# Side-chain substitutions in a minibinder against an Azoarcus anti-anti-sigma factor

The target is an anti-anti-sigma factor from Azoarcus.

Target sequence: MSHPADTDQPDAEDRLRVALTGDVDIYAAETLKAQLLDQLLRTRVLELDLAEVSLIDTAGMQILVLLKRTAEREGRELRLSQHSATAAEAIQFLGLGPFFGDPLPIQPQWT

Starting minibinder sequence: SNSDDKKYYLIIVRTSDGKLKVEKFEDEEEYKKAKKKYAKEFLESVNSGGKKKDFFIFIFNRKVSKKEADRAIELAKKFAESLQ

Computed backbone of the complex, before any changes:
């Protein structure tokens, strides 16, 4: 539940863009999972902007996997974009690039 | 100092039998090898279409104390159950 007054989130939009920020980790996992599943079900395409992800652990990755699986099951689409270096590295380490199917742009500030 | 202040690398993983397993490593190279192994197994689980639930969770890319490990295990149990 992201906001008590969010009663006008229509299913008519083709795309919902949500920025993930900060730590996407085991400590935030239950809250973030619930929020993102709810947002996924409000749209045909959920785009997650990963530019401001400062930390993502394997719990965070498993949330993204769950979202992808749920999108496929529900006839919806999950897209990941604008990967921070940290997010791109985590996806690459786990070999999940082909599973998600989004391009993994390597940021020029990669060091 | 005390021998009970020992720290180790920790991998927490759930495999096909549904139980969380805790693996401890004092050697960094053994830890990196295990991490790579479990990352590969996790990927295989993901690519199986969800028929098999192998979860790979690791806490800190550095050694942890027993107290930190116990806390990580409790959080991992709760999270793993929430994914069912």
């Amino acid at each position: 539940m992201s906001h008590p007054a969010d009663t006008d989130q229509p299913d008519a939009e083709d795309r919902l863009r949500v920025a993930l920020t900060g730590d996407v980790d085991i400590y935030a996992a239950e809250t973030l999972k619930a929020q993102l599943l709810d947002q996924l079900l409000r749209t045909r395409v959920l785009e997650l902007d990963l530019a401001e992800v400062s930390l993502i652990d394997t719990a965070g990755m498993q949330i993204l996997v769950l979202l992808k699986r749920t999108a496929e099951r529900e006839g919806r689409e999950l897209r990941l974009s604008q990967h921070s270096a940290t997010a791109a590295e985590a996806i690459q380490f786990l070999g999940l690039g082909p599973f998600f199917g989004d391009p993994l742009p390597i940021q020029p500030q990669w060091t | 100092s005390n021998s009970d202040d020992k720290k180790y690398y920790l991998i927490i993983v759930r495999t096909s039998d549904g139980k969380l397993k805790v693996e401890k490593f004092e050697d960094e190279e053994e830890y990196k090898k295990a991490k790579k192994k479990y990352a590969k197994e996790f990927l295989e689980s993901v690519n199986s279409g969800g028929k098999k639930k192998d979860f790979f969770i690791f806490i800190f890319n550095r050694k942890v104390s027993k107290k930190e490990a116990d806390r990580a295990i409790e959080l991992a149990k709760k999270f793993a159950e929430s994914l069912q």

All structures and binding effects described here are computed, and none is measured.

## Round 1: F79G

The starting design is the first template, the best design so far against which substitutions are judged. Its F79, in helix 2, rests against target I26, A29, A59, Q62 and I63. Carrying F79G, the binder is predicted to interact more weakly than the template. Glycine keeps no lasting contact, and binder L83 loses target Q62. The ring probably matters because it covers a largely nonpolar patch.

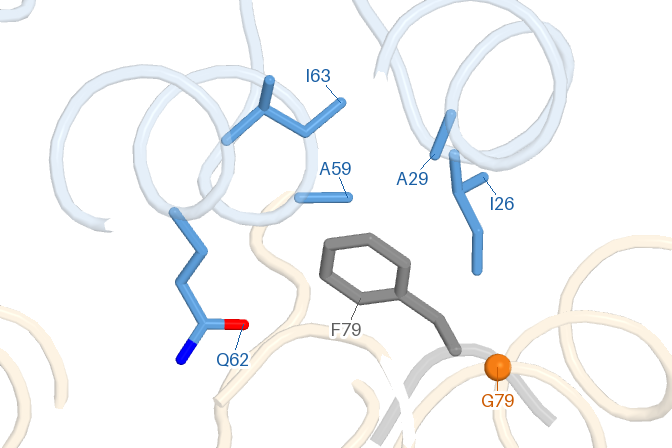
F79G beside target I26, A29, A59, Q62 and I63, with the old side chain gray, the new residue orange and target residues blue. Dashes in these pictures mark polar contacts in a single prediction; the description keeps to bonds found in a majority of the models.

## Round 2: V46W

Binder V46, in helix 1, touches target V65, L96 and F99, and its backbone hydrogen-bonds to R69. For the V46W variant, predicted affinity falls sharply. Tryptophan reaches the same residues but loses that bond, and binder backbone bonds to target T58 and K33 also disappear. The bulky indole may keep the binder from seating closely.

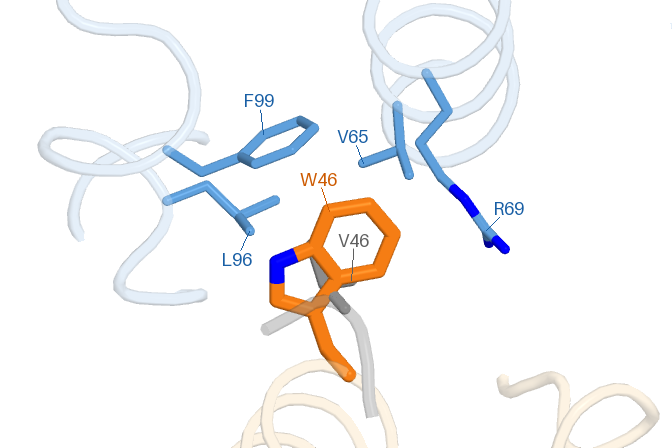
V46W with target V65, R69, L96 and F99.

## Round 3: V46G and L75A

This round removes the same valine side chain and shortens binder L75, which meets target I26 and Y27 from helix 2. Modelled affinity after V46G and L75A stands far below the template's. G46 only grazes target R69, while A75 keeps its partners. Lost nonpolar contact at position 46 is a plausible cause, though neither substitution is tested alone.

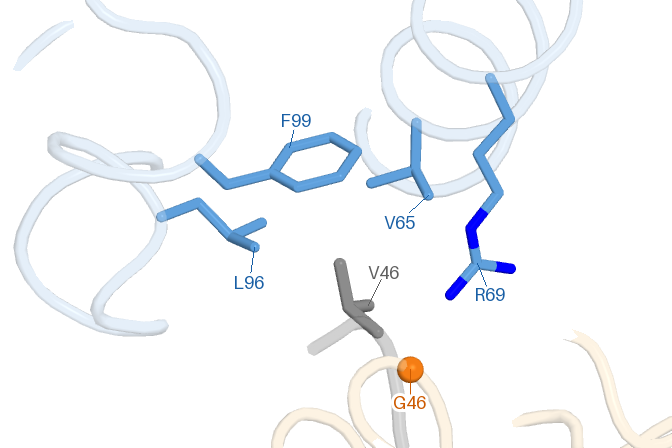
V46G with target V65, R69, L96 and F99.

## Round 4: K35R

Binder K35, in helix 1, lies against target F93. According to the prediction, K35R probably boosts affinity, and it enters the template. Arginine touches the same residue. Its flat guanidinium group may suit an aromatic face better than lysine's amine, but the contacts alone do not explain the gain.

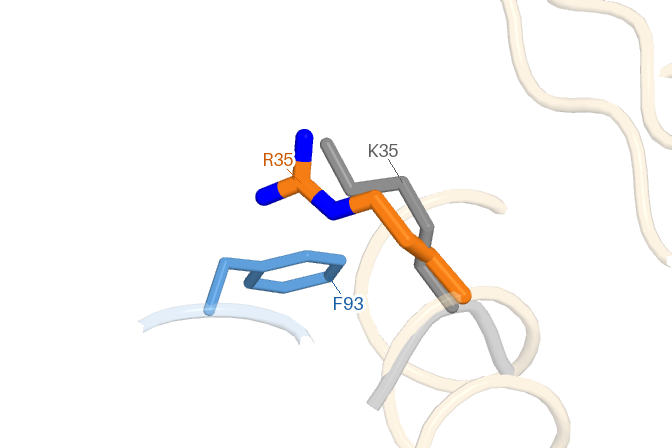
K35R beside target F93.

## Round 5: V46P and F58Y

Binder V46 occupies the patch around target L96, while binder F58, in strand 3, touches target I26, D57 and A59. Combining V46P with F58Y is likely a setback for predicted binding. Y58 keeps those partners and adds a hydrogen bond to D57, but P46 has no stable contact. Proline lacks the amide hydrogen used in helices, and its cost may outweigh the new bond.

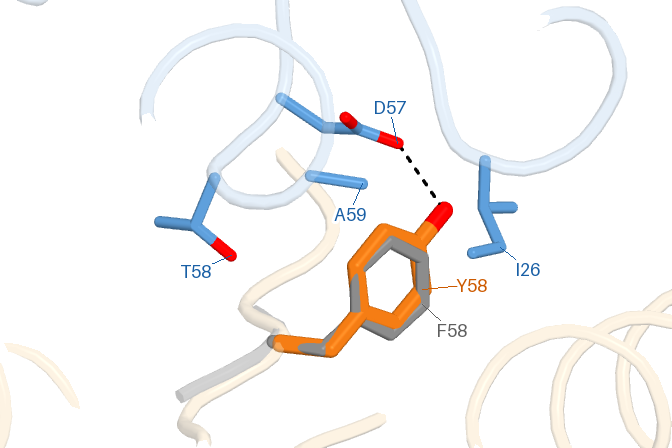
F58Y with target I26, D57, T58 and A59.

## Round 6: I59V and L83M

Binder loop residue I59 touches target T58 and bonds to it through the backbone; binder L83, in helix 2, meets target Q62. With I59V and L83M, computed binding goes down. V59 preserves its contacts, and M83 additionally reaches target K33 and L66, although binder F58 loses target D57. These changes offer no clear explanation for the decline.

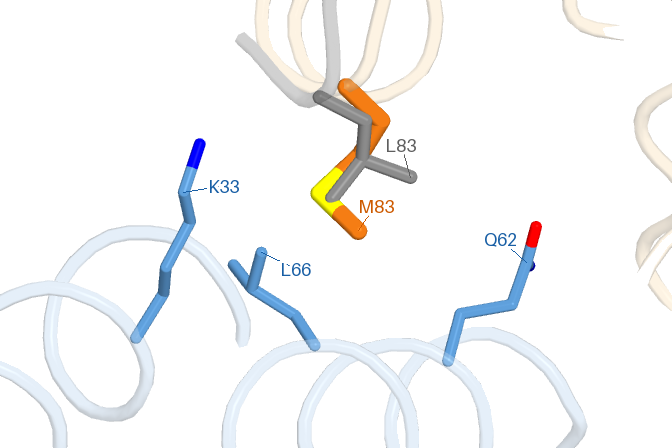
L83M with target K33, Q62 and L66.

## Round 7: F58D

This substitution replaces the binder ring lying against target I26, D57 and A59 with a small acid. Carrying F58D, the binder forms a predicted interaction that roughly matches the template's, and the template is kept. D58 gives up the ring's contacts but hydrogen-bonds to target T58, including backbone to backbone. Main-chain pairing may compensate for the lost packing.

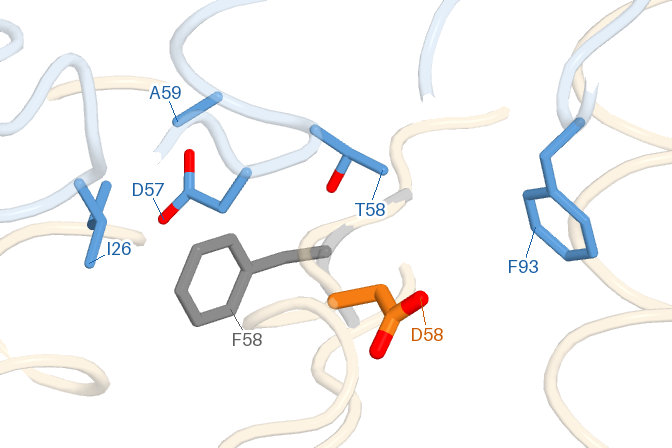
F58D with target I26, D57, T58, A59 and F93.

## Round 8: F58I and A76H

Binder F58 changes again, together with A76 in helix 2, which only brushes target I26. For the variant with F58I and A76H, predicted affinity rises, and both substitutions join the template. I58 forms the same backbone bonds as aspartate while also packing against target T58. H76 remains marginal. Binder F42 gains target T58 and M61, and binder R62 gains target L55. A β-branched residue may favor the strand geometry needed, though this round cannot apportion credit.

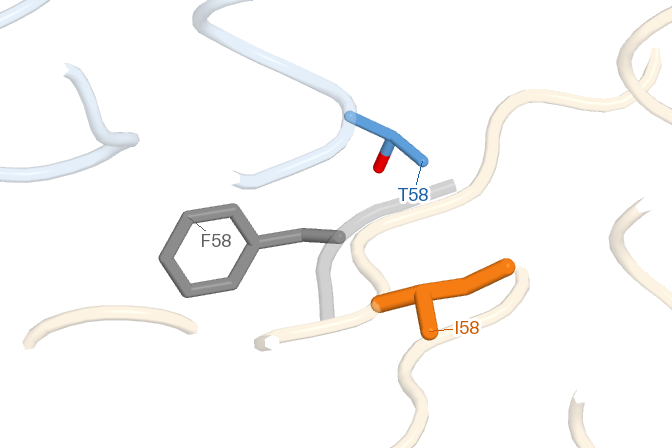
F58I beside target T58, with the old binder superimposed on the new pose.

## Round 9: I58F

Binder I58, paired with target T58, reverts to phenylalanine while H76 stays. Computed affinity after I58F stands far below the template's. The ring touches only target A59, and the bonds to T58 vanish. H76 therefore does not sustain the gain by itself; isoleucine matters here, probably by allowing the backbones to meet.

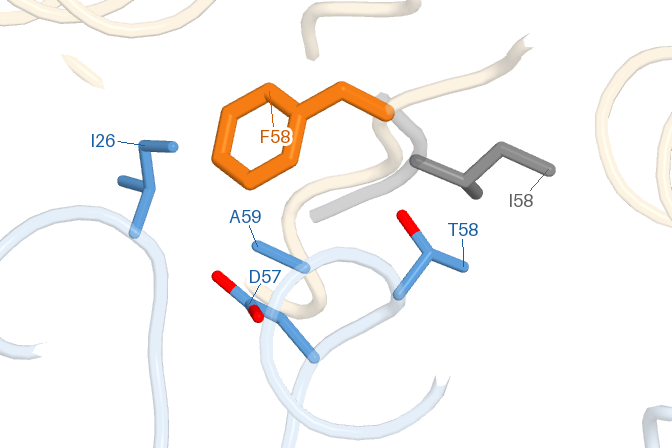
I58F with target I26, D57, T58 and A59, with the old binder superimposed on the new pose.

## Round 10: E68Y

Binder E68, in helix 2, hydrogen-bonds through its backbone to target Y27. As modelled, E68Y probably lowers affinity greatly. Tyrosine keeps the bond and leans against Y27, which loses contact with binder A72. The added ring may displace a closer fit between the helix and target Y27.

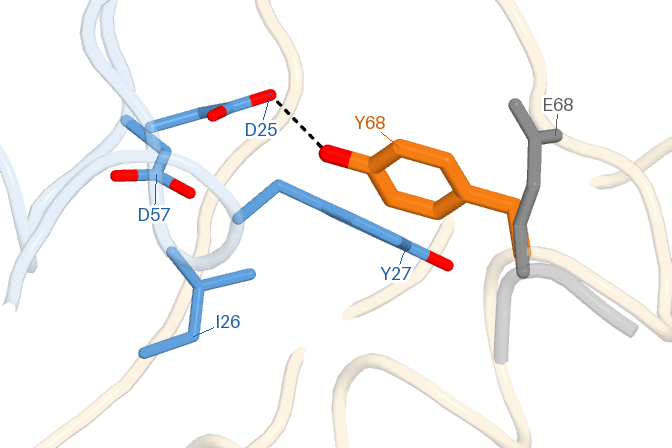
E68Y with target D25, I26, Y27 and D57.

## Round 11: I58V and F79L

Binder I58 holds target T58, and binder F79 now spans target I26, A29, K33, A59 and I63. Shrinking both through I58V and F79L is likely a step back in predicted affinity. V58 touches target I26 and still bonds to T58, but without backbone-to-backbone pairing. L79 retains only A29. Either loss could contribute, suggesting that hydrophobicity needs the appropriate size and shape.

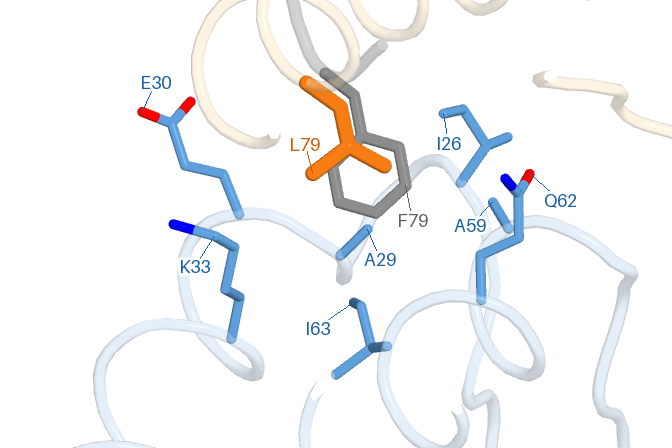
F79L with target I26, A29, E30, K33, A59, Q62 and I63.

## Round 12: N61K

Binder N61 sits in a loop, in glancing contact with target T86. With N61K, predicted binding goes down steeply. Lysine is just as peripheral, yet binder R62 loses target L55, and binder E68 and R71 lose target Y27. The effect may be indirect, with asparagine supporting a loop shape that positions these residues.

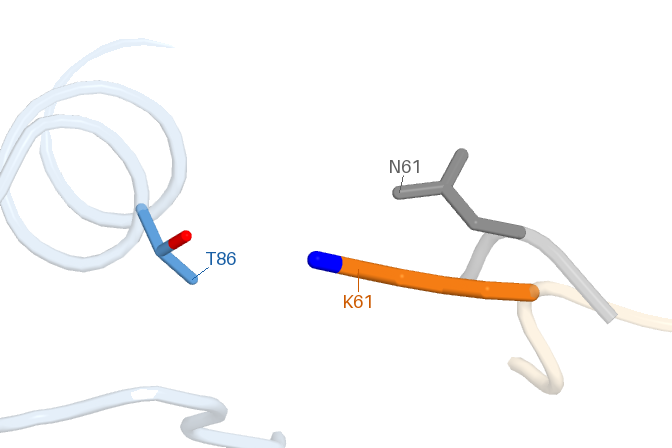
N61K near target T86, with the old binder superimposed on the new pose.

## Round 13: R35W

Binder R35 rests on target F93. Carrying R35W, the binder is expected to interact far more weakly than the template. Tryptophan still meets F93, but binder R62 and A72 lose target L55 and Y27, respectively. A rigid indole may fit this site less readily than a long, flexible cation.

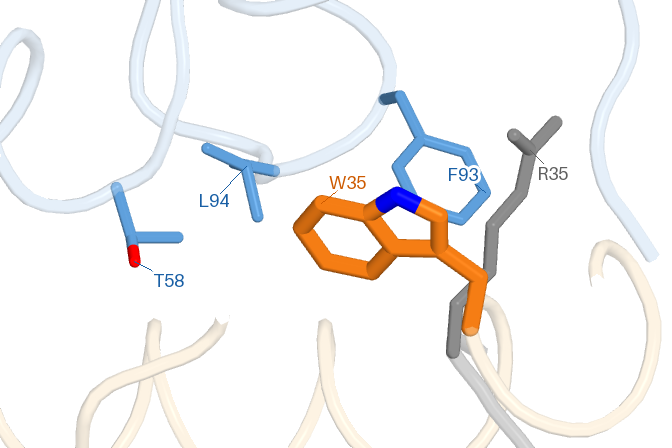
R35W with target T58, F93 and L94.

## Round 14: R35V and I58S

Binder R35 and I58, the partners of target F93 and T58, both become smaller. Predicted affinity after R35V and I58S stands far below the template's. V35 still reaches F93. S58 keeps a backbone bond to T58 but loses the packing and main-chain pairing. A loosened strand may contribute, although its effect cannot be separated from the loss of arginine.

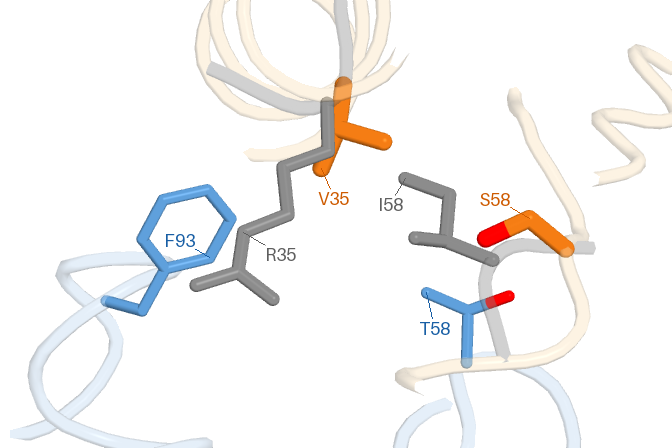
I58S and R35V with target T58 and F93.

## Round 15: L75G and F79H

Binder L75 covers target I26 and Y27, beside the nonpolar patch under binder F79. By the prediction, L75G with F79H probably lowers affinity severely. G75 scarcely reaches I26, while H79 touches target I26 and A59 and hydrogen-bonds to Q62. That bond apparently cannot offset the reduced coverage, and glycine may also loosen the helix.

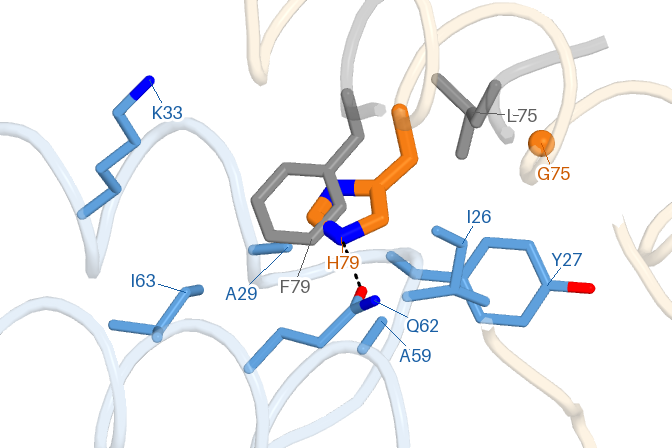
F79H and L75G with target I26, Y27, A29, K33, A59, Q62 and I63.

## Round 16: F42Y and A72S

Binder F42, in helix 1, nestles among target T58, M61, Q62 and L94; binder A72, in helix 2, meets target Y27. F42Y with A72S is likely a major setback for computed binding. The binder shifts position, Y42 keeps only L94, and S72 has no persistent contact. Each substitution adds a hydroxyl, which may be hard to accommodate in a close-packed site.

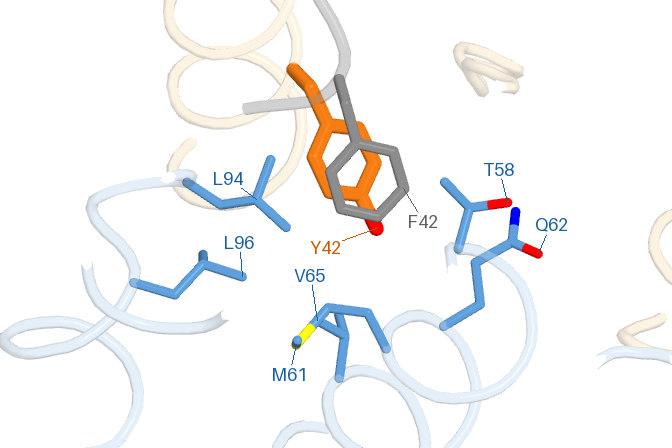
F42Y with target T58, M61, Q62, V65, L94 and L96.

## Round 17: I58P

Binder I58 engages target T58 through both packing and backbone bonds. With I58P, modelled binding goes down. Proline merely skims target D57 and T58, and the hydrogen bonds are gone. Its constrained backbone and missing amide hydrogen probably prevent pairing.

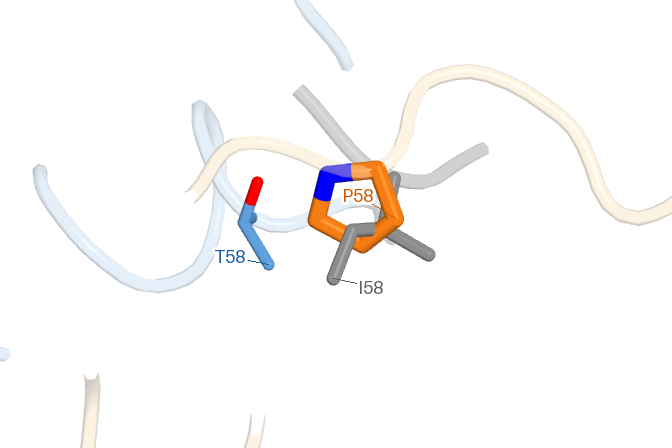
I58P beside target T58.

## Round 18: S45E

Binder S45, in helix 1, has no sustained contact with the target. With S45E, predicted binding goes up, and the variant becomes the template. Glutamate makes no lasting contact either, so the contacts leave the gain unexplained. Greater helix propensity or longer-range electrostatic attraction could contribute.

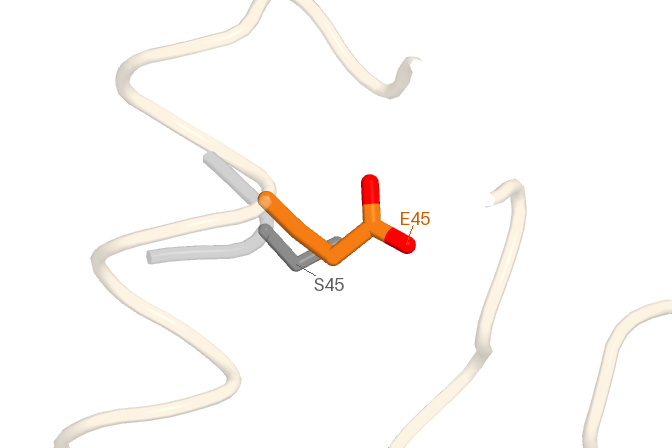
S45E, with no target residue near enough to be drawn.

## Round 19: F42N and N61R

Binder F42 lies among target T58, M61, Q62 and L94, while binder N61 now grazes target W110. Carrying F42N and N61R, the binder is predicted to interact far more weakly than the template. It cannot be placed reliably on the target, so no new contacts can be assigned. Losing the central ring, disturbing the loop, or both could be responsible.

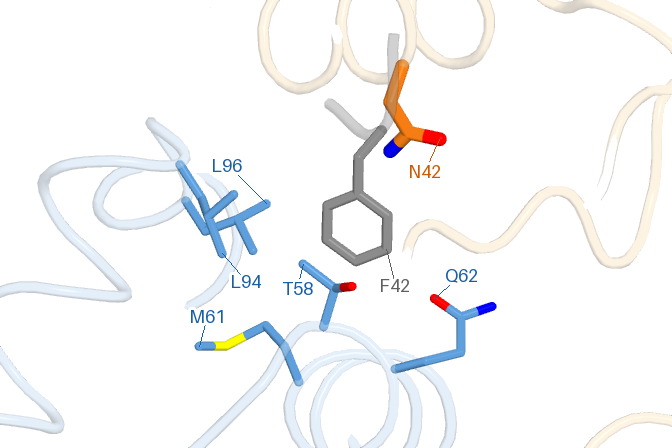
F42N with target T58, M61, Q62, L94 and L96, with the variant superimposed on the earlier design's pose.

## The final design

The best design is the template from round 18, which carries K35R, S45E, F58I and A76H. Its predicted binding is far better than the starting design's, and its interface is modelled with confidence.

Final sequence: SNSDDKKYYLIIVRTSDGKLKVEKFEDEEEYKKARKKYAKEFLEEVNSGGKKKDFFIIIFNRKVSKKEADRAIELHKKFAESLQ

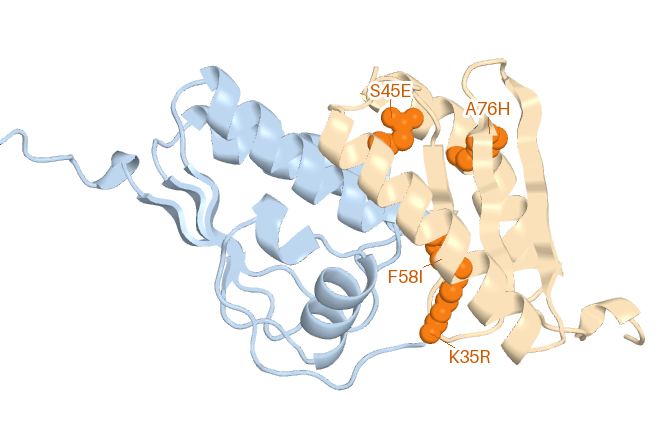
The final complex, with the target pale blue, the binder pale orange and side chains that differ from the start as orange spheres.

## What this target wants from a binder

On binder helix 1, the predictions favor arginine at 35 against target F93, phenylalanine at 42 against target M61 and L94, and a compact valine at 46 against target V65, L96 and F99. Glutamate is preferred to serine at 45 despite making no stable contact.

In binder strand 3, they favor isoleucine at 58, which combines packing on target T58 with backbone pairing. On helix 2, they favor retaining A72, L75 and F79 over the target surface around I26, Y27 and A59. The evidence for binder F42, A72 and L75 comes only from paired substitutions, and H76 has no demonstrated benefit of its own.

The predictions disfavor tryptophan at binder positions 35 and 46, tyrosine at 68, proline or a return to phenylalanine at 58, lysine at 61, and removal of the ring at 79. An added contact or hydrogen bond does not reliably help, and the favored designs combine close nonpolar packing with a backbone that can pair with the target's.